Designing a minibinder against proto-oncogene tyrosine-protein kinase ROS from Rhizoctonia solani

Target sequence: MDQSIRWAAPELLEGREAPTDKGDIYSLGMTILEVLTGSQPYAGIDALTALENIISGKLPERPEKYLPSGSKPADLLWSLLNDCWAYDPQQRPAAAKVQDKLGSLVAKFTQEFSAGV

Starting binder: NDEDEELKDFLKMIRKMIKRLSKKLKRYEKEVEDNDDDDDPEKKHYKRLLKILKYLMPLLIELYKFVKALLKMKQ

Modelled complex:
């Protein structure tokens, strides 16, 4: 079954733009969410409603089980995902910035656990 | 104790992420291999995703090793 719609940026789904590196950053954010949660984006929501959410800019709900509010590294990861999902493609981070932020987040997770010891 | 359970739960979550990421990498590598048109936007799409996801894999593995070592030291 083709599940690419839930990972696709709104400008691609509306046919406003051909696939771009900025559309790929949007898809990357959805892929990271899927890796984190084990579920497709908009899990429990039917395909038509998921499409309508993407086109209207309504983002996935924050998965509190995996990214609890108030955890600094979890807040930063959620913020990075929201940046990847910016409705305007030009507001999305470049690939190198995403890589840098992911590396920094892993370091912050290790710092949090070390401080908790 | 409660701290050990939190570390064990976090370790389990990272292990699941590594498994899921590995499956996704294999699928995307196949999408690139099966498409011999280097100018196809679909192929470029998967190549860009692969680059960043391959970067993420060693970060998760190092985090897993760190938390596992931390849990062992607390025993």

All structures and effects on binding described here are computed predictions, not measurements.

Problem: Binder L21 rests against target V35, while L56 has no stable contact. How does L21→V + L56→F compare with the starting design?

Solution: It is predicted to diminish binding greatly. V21 keeps target V35 and F56 reaches L102, but binder L53 loses target L28 and T31. The shorter valine may disturb nearby packing.

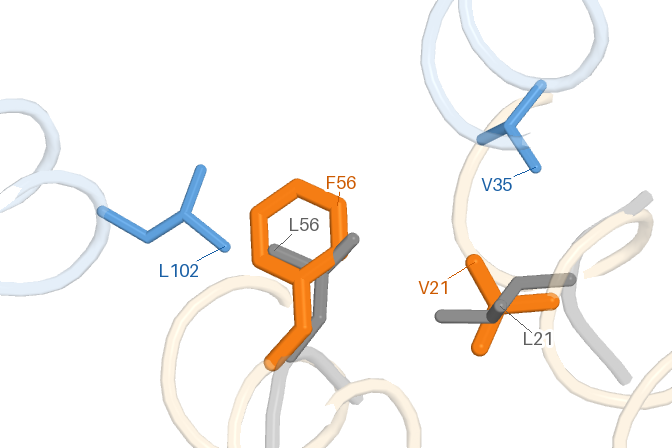
L21→V + L56→F near target V35 and L102, with old side chains gray, new ones orange and target residues blue. The close-ups each come from a single predicted structure, whose polar contacts are dashed; a bond that most other predictions lack is treated as absent in the text.

Problem: Binder E3 grazes target G116, and L49 lies against S27 and L28. What does E3→M + L49→D do?

Solution: The predicted effect is strongly negative. D49 keeps only target L28, the binder shifts, and its L7 and F10 leave target F113. Burying a charge beside leucine is probably costly.

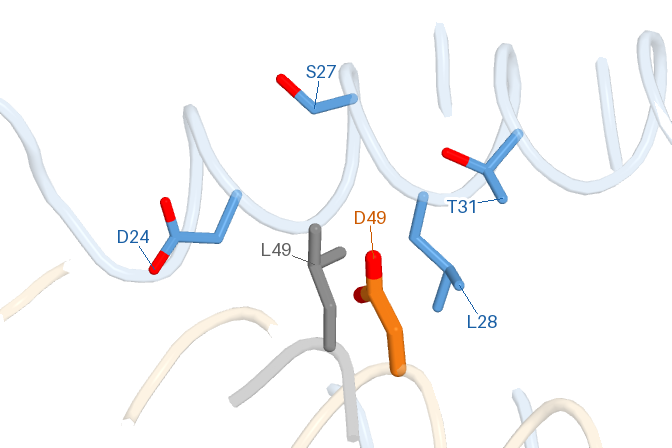
L49→D near target D24, S27, L28 and T31.

Problem: Binder R20 hydrogen-bonds to the target backbone at V35 and L36, and L59 covers L102, G103 and V106. How does R20→I + L59→Y fare?

Solution: Predicted binding diminishes sharply, with no reliable placement of the binder. Isoleucine's side chain cannot hydrogen-bond and tyrosine may be too bulky, so either could be responsible.

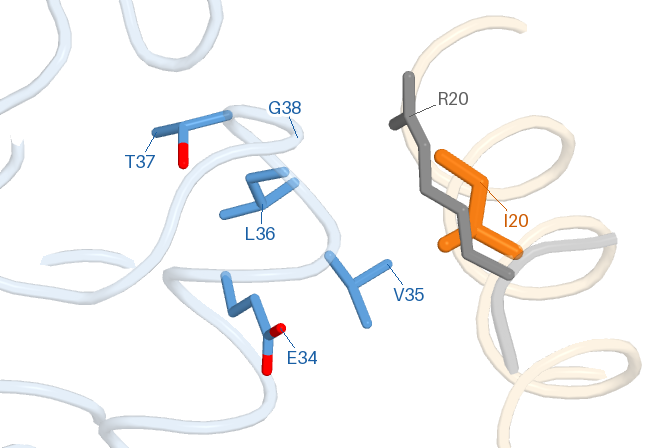
R20→I near target residues E34 through G38.

Problem: Binder L63 contacts target V106, and E3 brushes G116. What follows from E3→T + L63→N?

Solution: The predicted effect is negative. T3 reaches target V117 and N63 hydrogen-bonds to T110, but binder L59 loses target L102 and G103. The polar contact may not repay the lost packing.

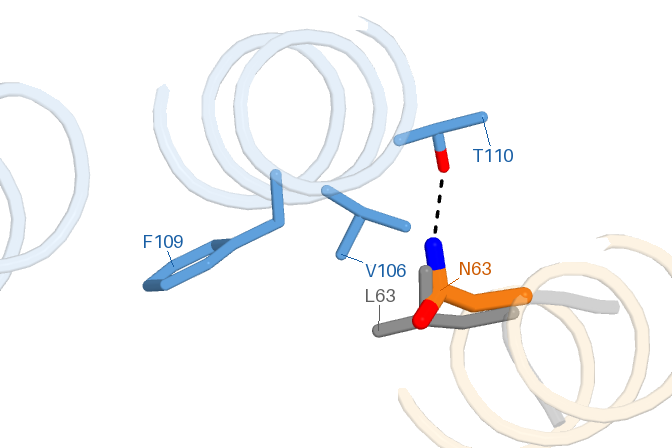
L63→N near target V106, F109 and T110.

Problem: Binder M13 touches target Y66, and L21 touches V35. What happens with M13→F + L21→I?

Solution: This variant is predicted to diminish binding greatly, and its pose is uncertain. Isoleucine, like valine, branches near the backbone, which may suit position 21 poorly.

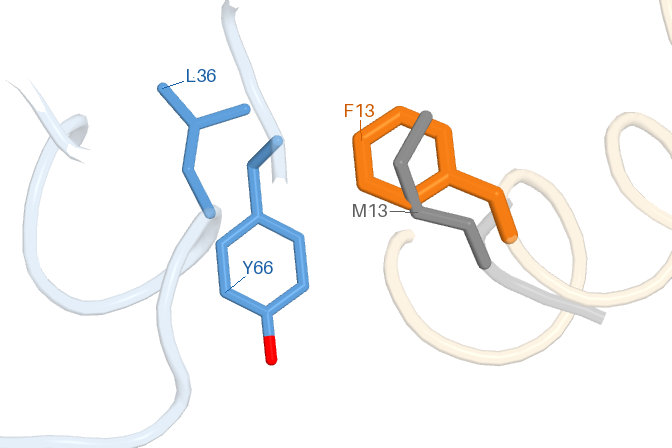
M13→F near target L36 and Y66.

Problem: Binder I52 nestles among target L28, A95 and Q99, while R20 bonds to the target backbone. What is expected of R20→S + I52→T?

Solution: The predicted effect is strongly negative, and no dependable complex emerges. Serine may be too short to reach the backbone, and threonine too polar for its site.

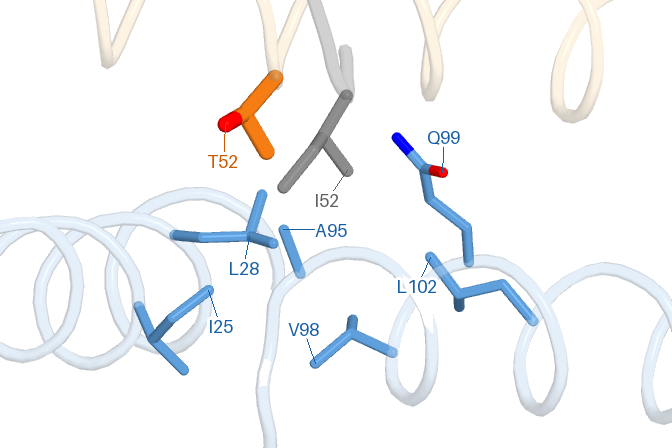
I52→T near target L28, A95 and Q99.

Problem: Binder L7 leans on target F113, and L53 on L28 and T31. How does L7→M + L53→M compare?

Solution: Predicted binding diminishes steeply. M7 retains target F113, but M53 loses L28, and binder Y55 loses its hydrogen bond to the target's Q99 backbone. Leucine at 53 may seat this helix better.

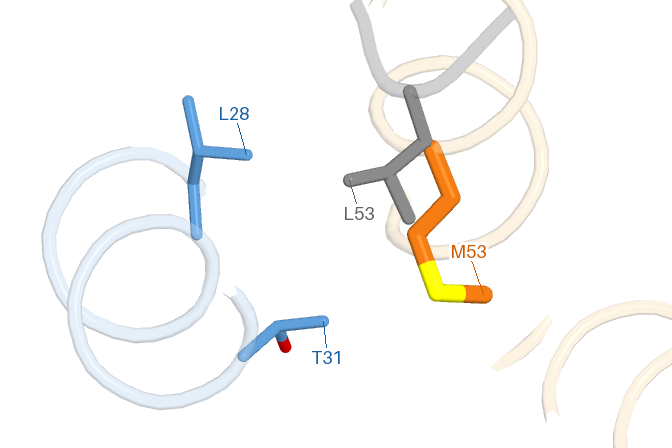
L53→M near target L28 and T31.

Problem: Binder P41 touches target P19, and H45 hydrogen-bonds to D24. What does P41→I + H45→E do?

Solution: It is predicted to diminish binding greatly. I41 still meets target P19, but E45 puts a negative charge beside target D24, making repulsion a likely cause.

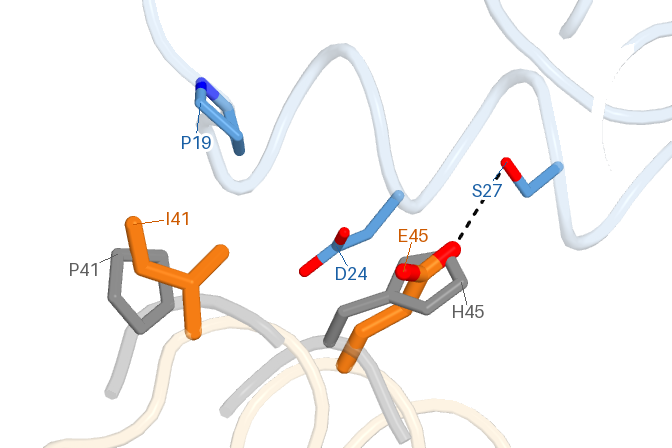
P41→I + H45→E near target P19, D24 and S27.

Problem: Binder M17 sits against target V35 and L36, and L53 against L28 and T31. What comes of M17→L + L53→M?

Solution: The predicted effect is strongly negative, so the starting binder remains the best design so far. There is no reliable pose to interpret, though L53→M, shared with an earlier variant, is a suspect.

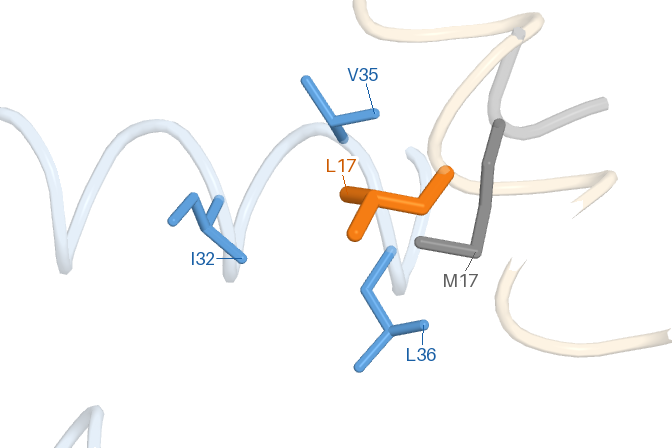
M17→L near target I32, V35 and L36.

Problem: Binder E6 has no lasting target contact, whereas M17 meets V35 and L36. How does E6→K + M17→A fare?

Solution: It is predicted to boost binding and becomes the best design so far. K6 finds no steady partner, A17 only grazes target V35, and binder L63 gains target F109. A smaller residue may let the helices settle, but the contacts do not clearly explain the gain.

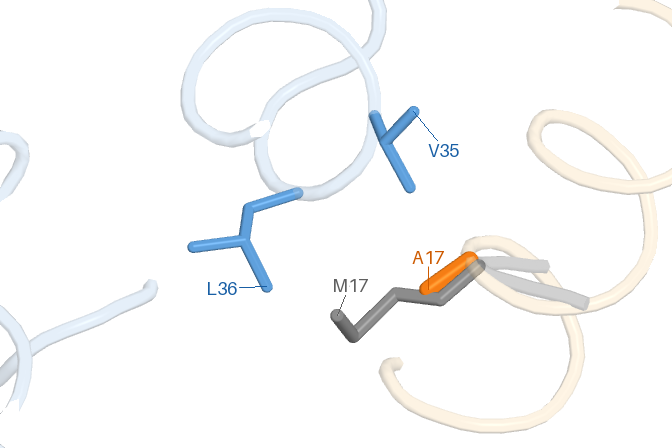
M17→A near target V35 and L36.

Problem: In this new background, binder M13 touches target Y66, while L56 and P58 lack stable contacts. What does M13→F + L56→F + P58→E do?

Solution: The predicted effect is positive, and all three replacements carry forward. F13 adds target L36, F56 meets I32 and L102, and E58 stays free, although binder Y55 loses its hydrogen bond. The rings plausibly fill hydrophobic space. Their earlier setbacks may reflect the accompanying L21 replacements, or crowding by binder M17.

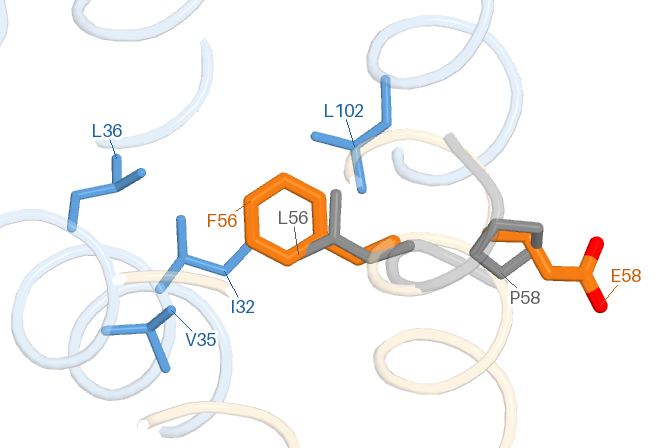
L56→F + P58→E near target I32, V35, L36 and L102.

Problem: Binder Y28 brushes target T31, and F66 rests on T110. What follows from Y28→F + F66→K?

Solution: This pair is predicted to boost binding and joins the best design so far. Both positions keep their contacts, while binder E62 and L63 gain packing against target V106 and binder V67 draws back from F113. A small helix adjustment may be responsible.

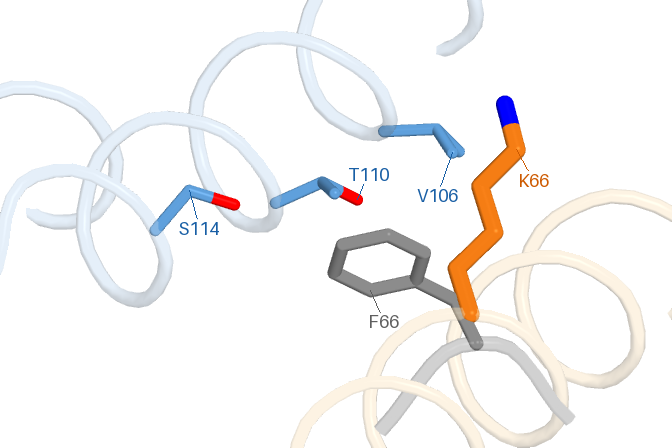
F66→K near target V106, T110 and S114.

Problem: Binder L7 contacts target F113, and R20 bonds to the backbone of V35 and L36. How does L7→I + R20→N compare?

Solution: Predicted binding is about unchanged, and the variant is set aside. I7 keeps target F113, and N20 still hydrogen-bonds to V35, suggesting that one backbone bond can suffice.

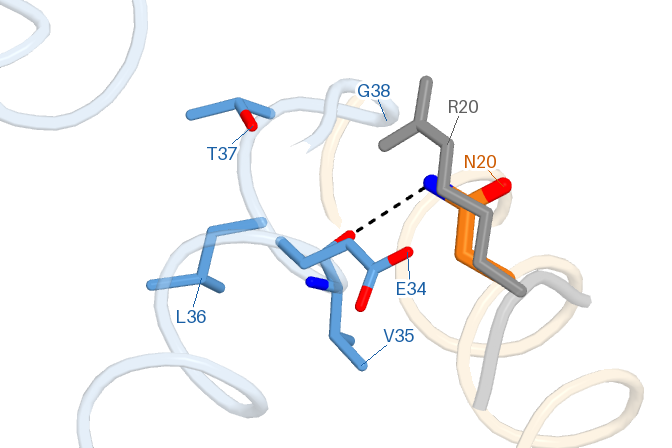
R20→N near target residues E34 through G38.

Problem: Binder L59 covers target L102, G103 and V106, while V67 skims F113. What happens with L59→Q + V67→M?

Solution: The predicted effect is roughly neutral, and neither replacement is kept. Q59 loses target L102, while M67 packs against T110 and F113, so loss and gain may cancel.

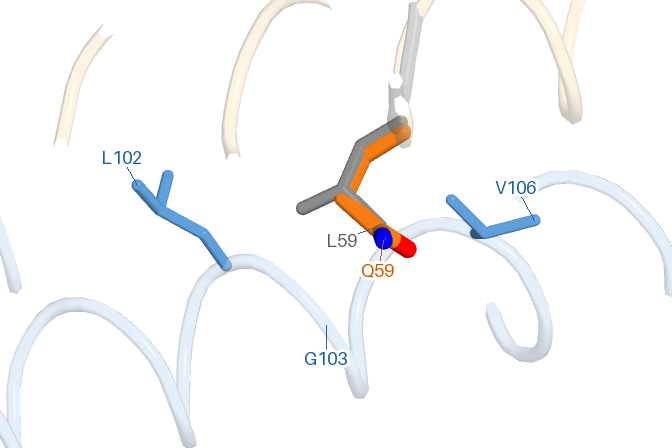
L59→Q near target L102, G103 and V106.

Problem: Binder L7 lies against target F113, and E31 has no regular partner. What does L7→I + E31→K do?

Solution: Predicted binding hardly moves, so the best design so far stands. I7 holds target F113, binder V67 also reaches it, and K31 remains free. Similar hydrophobic side chains seem interchangeable at position 7.

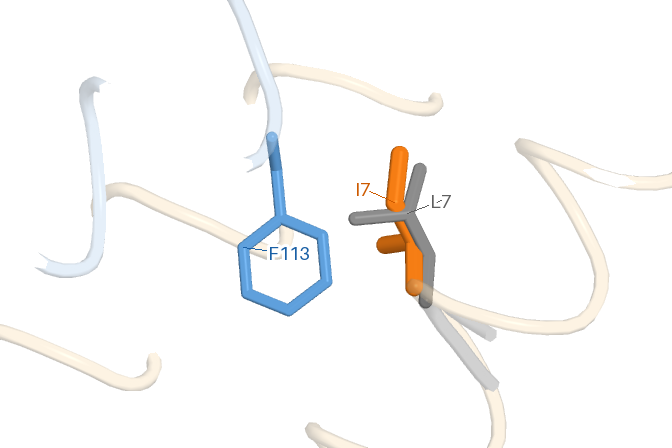
L7→I near target F113.

Problem: Binder H45 hydrogen-bonds to target D24, and L70 touches F113. What is expected of H45→L + L70→S?

Solution: It is predicted to diminish binding. L45 touches target D24 without a hydrogen bond, and S70 trades F113 for S114. Either loss could account for the result.

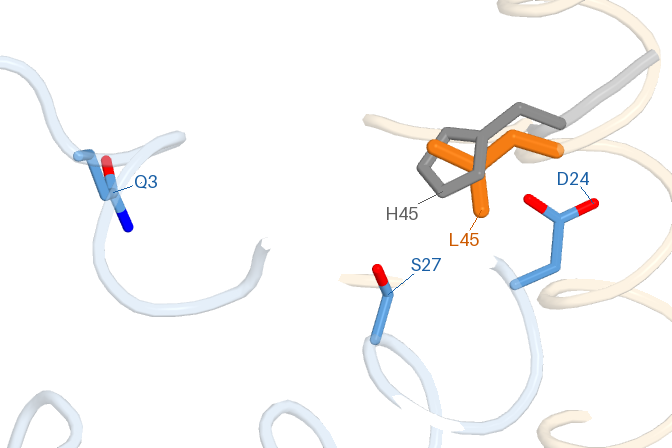
H45→L near target Q3, D24 and S27.

Problem: Binder P41, L49 and E62 contact target P19, L28 and V106, respectively. How does P41→T + L49→F + E62→V fare?

Solution: The predicted effect is strongly negative. T41 leaves target P19, V62 scarcely reaches V106, and F49 adds S27, while binder R48 loses its salt bridge to target D24. The larger ring may displace this end of the helix, though no replacement is isolated.

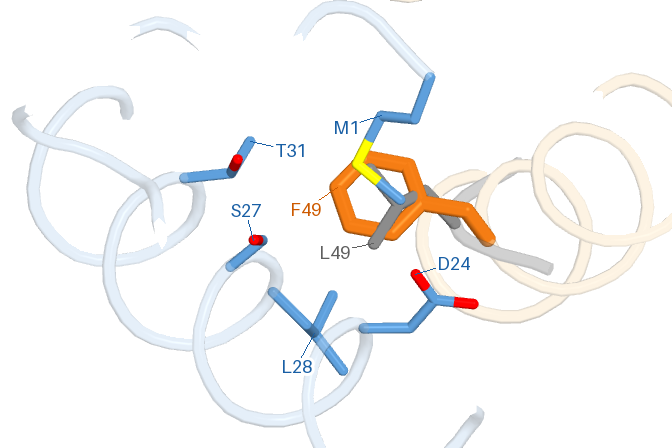
L49→F near target D24, S27, L28 and T31.

The best design overall carries E6→K + M13→F + M17→A + Y28→F + L56→F + P58→E + F66→K, which together are predicted to boost binding greatly over the start.

Final binder: NDEDEKLKDFLKFIRKAIKRLSKKLKRFEKEVEDNDDDDDPEKKHYKRLLKILKYFMELLIELYKKVKALLKMKQ

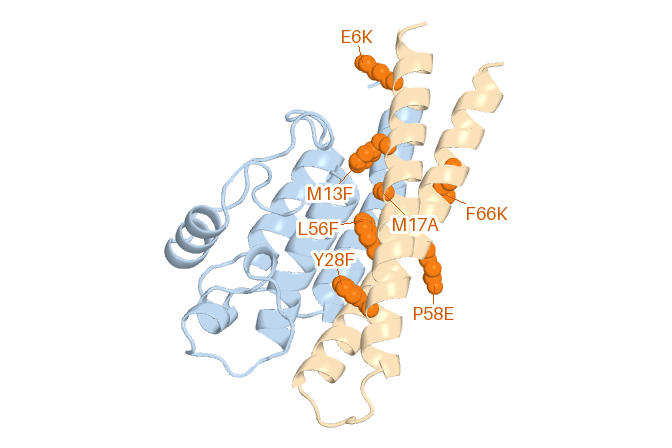
The final complex, with the target pale blue, the binder pale orange and the replaced side chains as orange spheres.

The predictions favor a long hydrophobic face on two helices. Binder L7, F10 and L70 gather around target F113, while F13 and L21 cover target V35, L36 and Y66. Binder L49, I52 and L53 surround target L28, and F56, L59 and L63 span target I32, L102, V106 and F109. Phenylalanines at binder positions 13 and 56, a small residue at 17 and lysine at 66 are favored, though each arrived alongside other replacements.

The favored polar contacts are a donor at binder position 20, arginine or asparagine, for the target's V35 backbone, binder K24 opposite target E34, and binder H45 and R48 at target D24. Judging from combined replacements, the predictions argue against acidic residues at binder positions 45 and 49, valine or isoleucine at 21, methionine at 53, aromatic rings at 49 and 59, and small polar residues at 52, 63 and 70.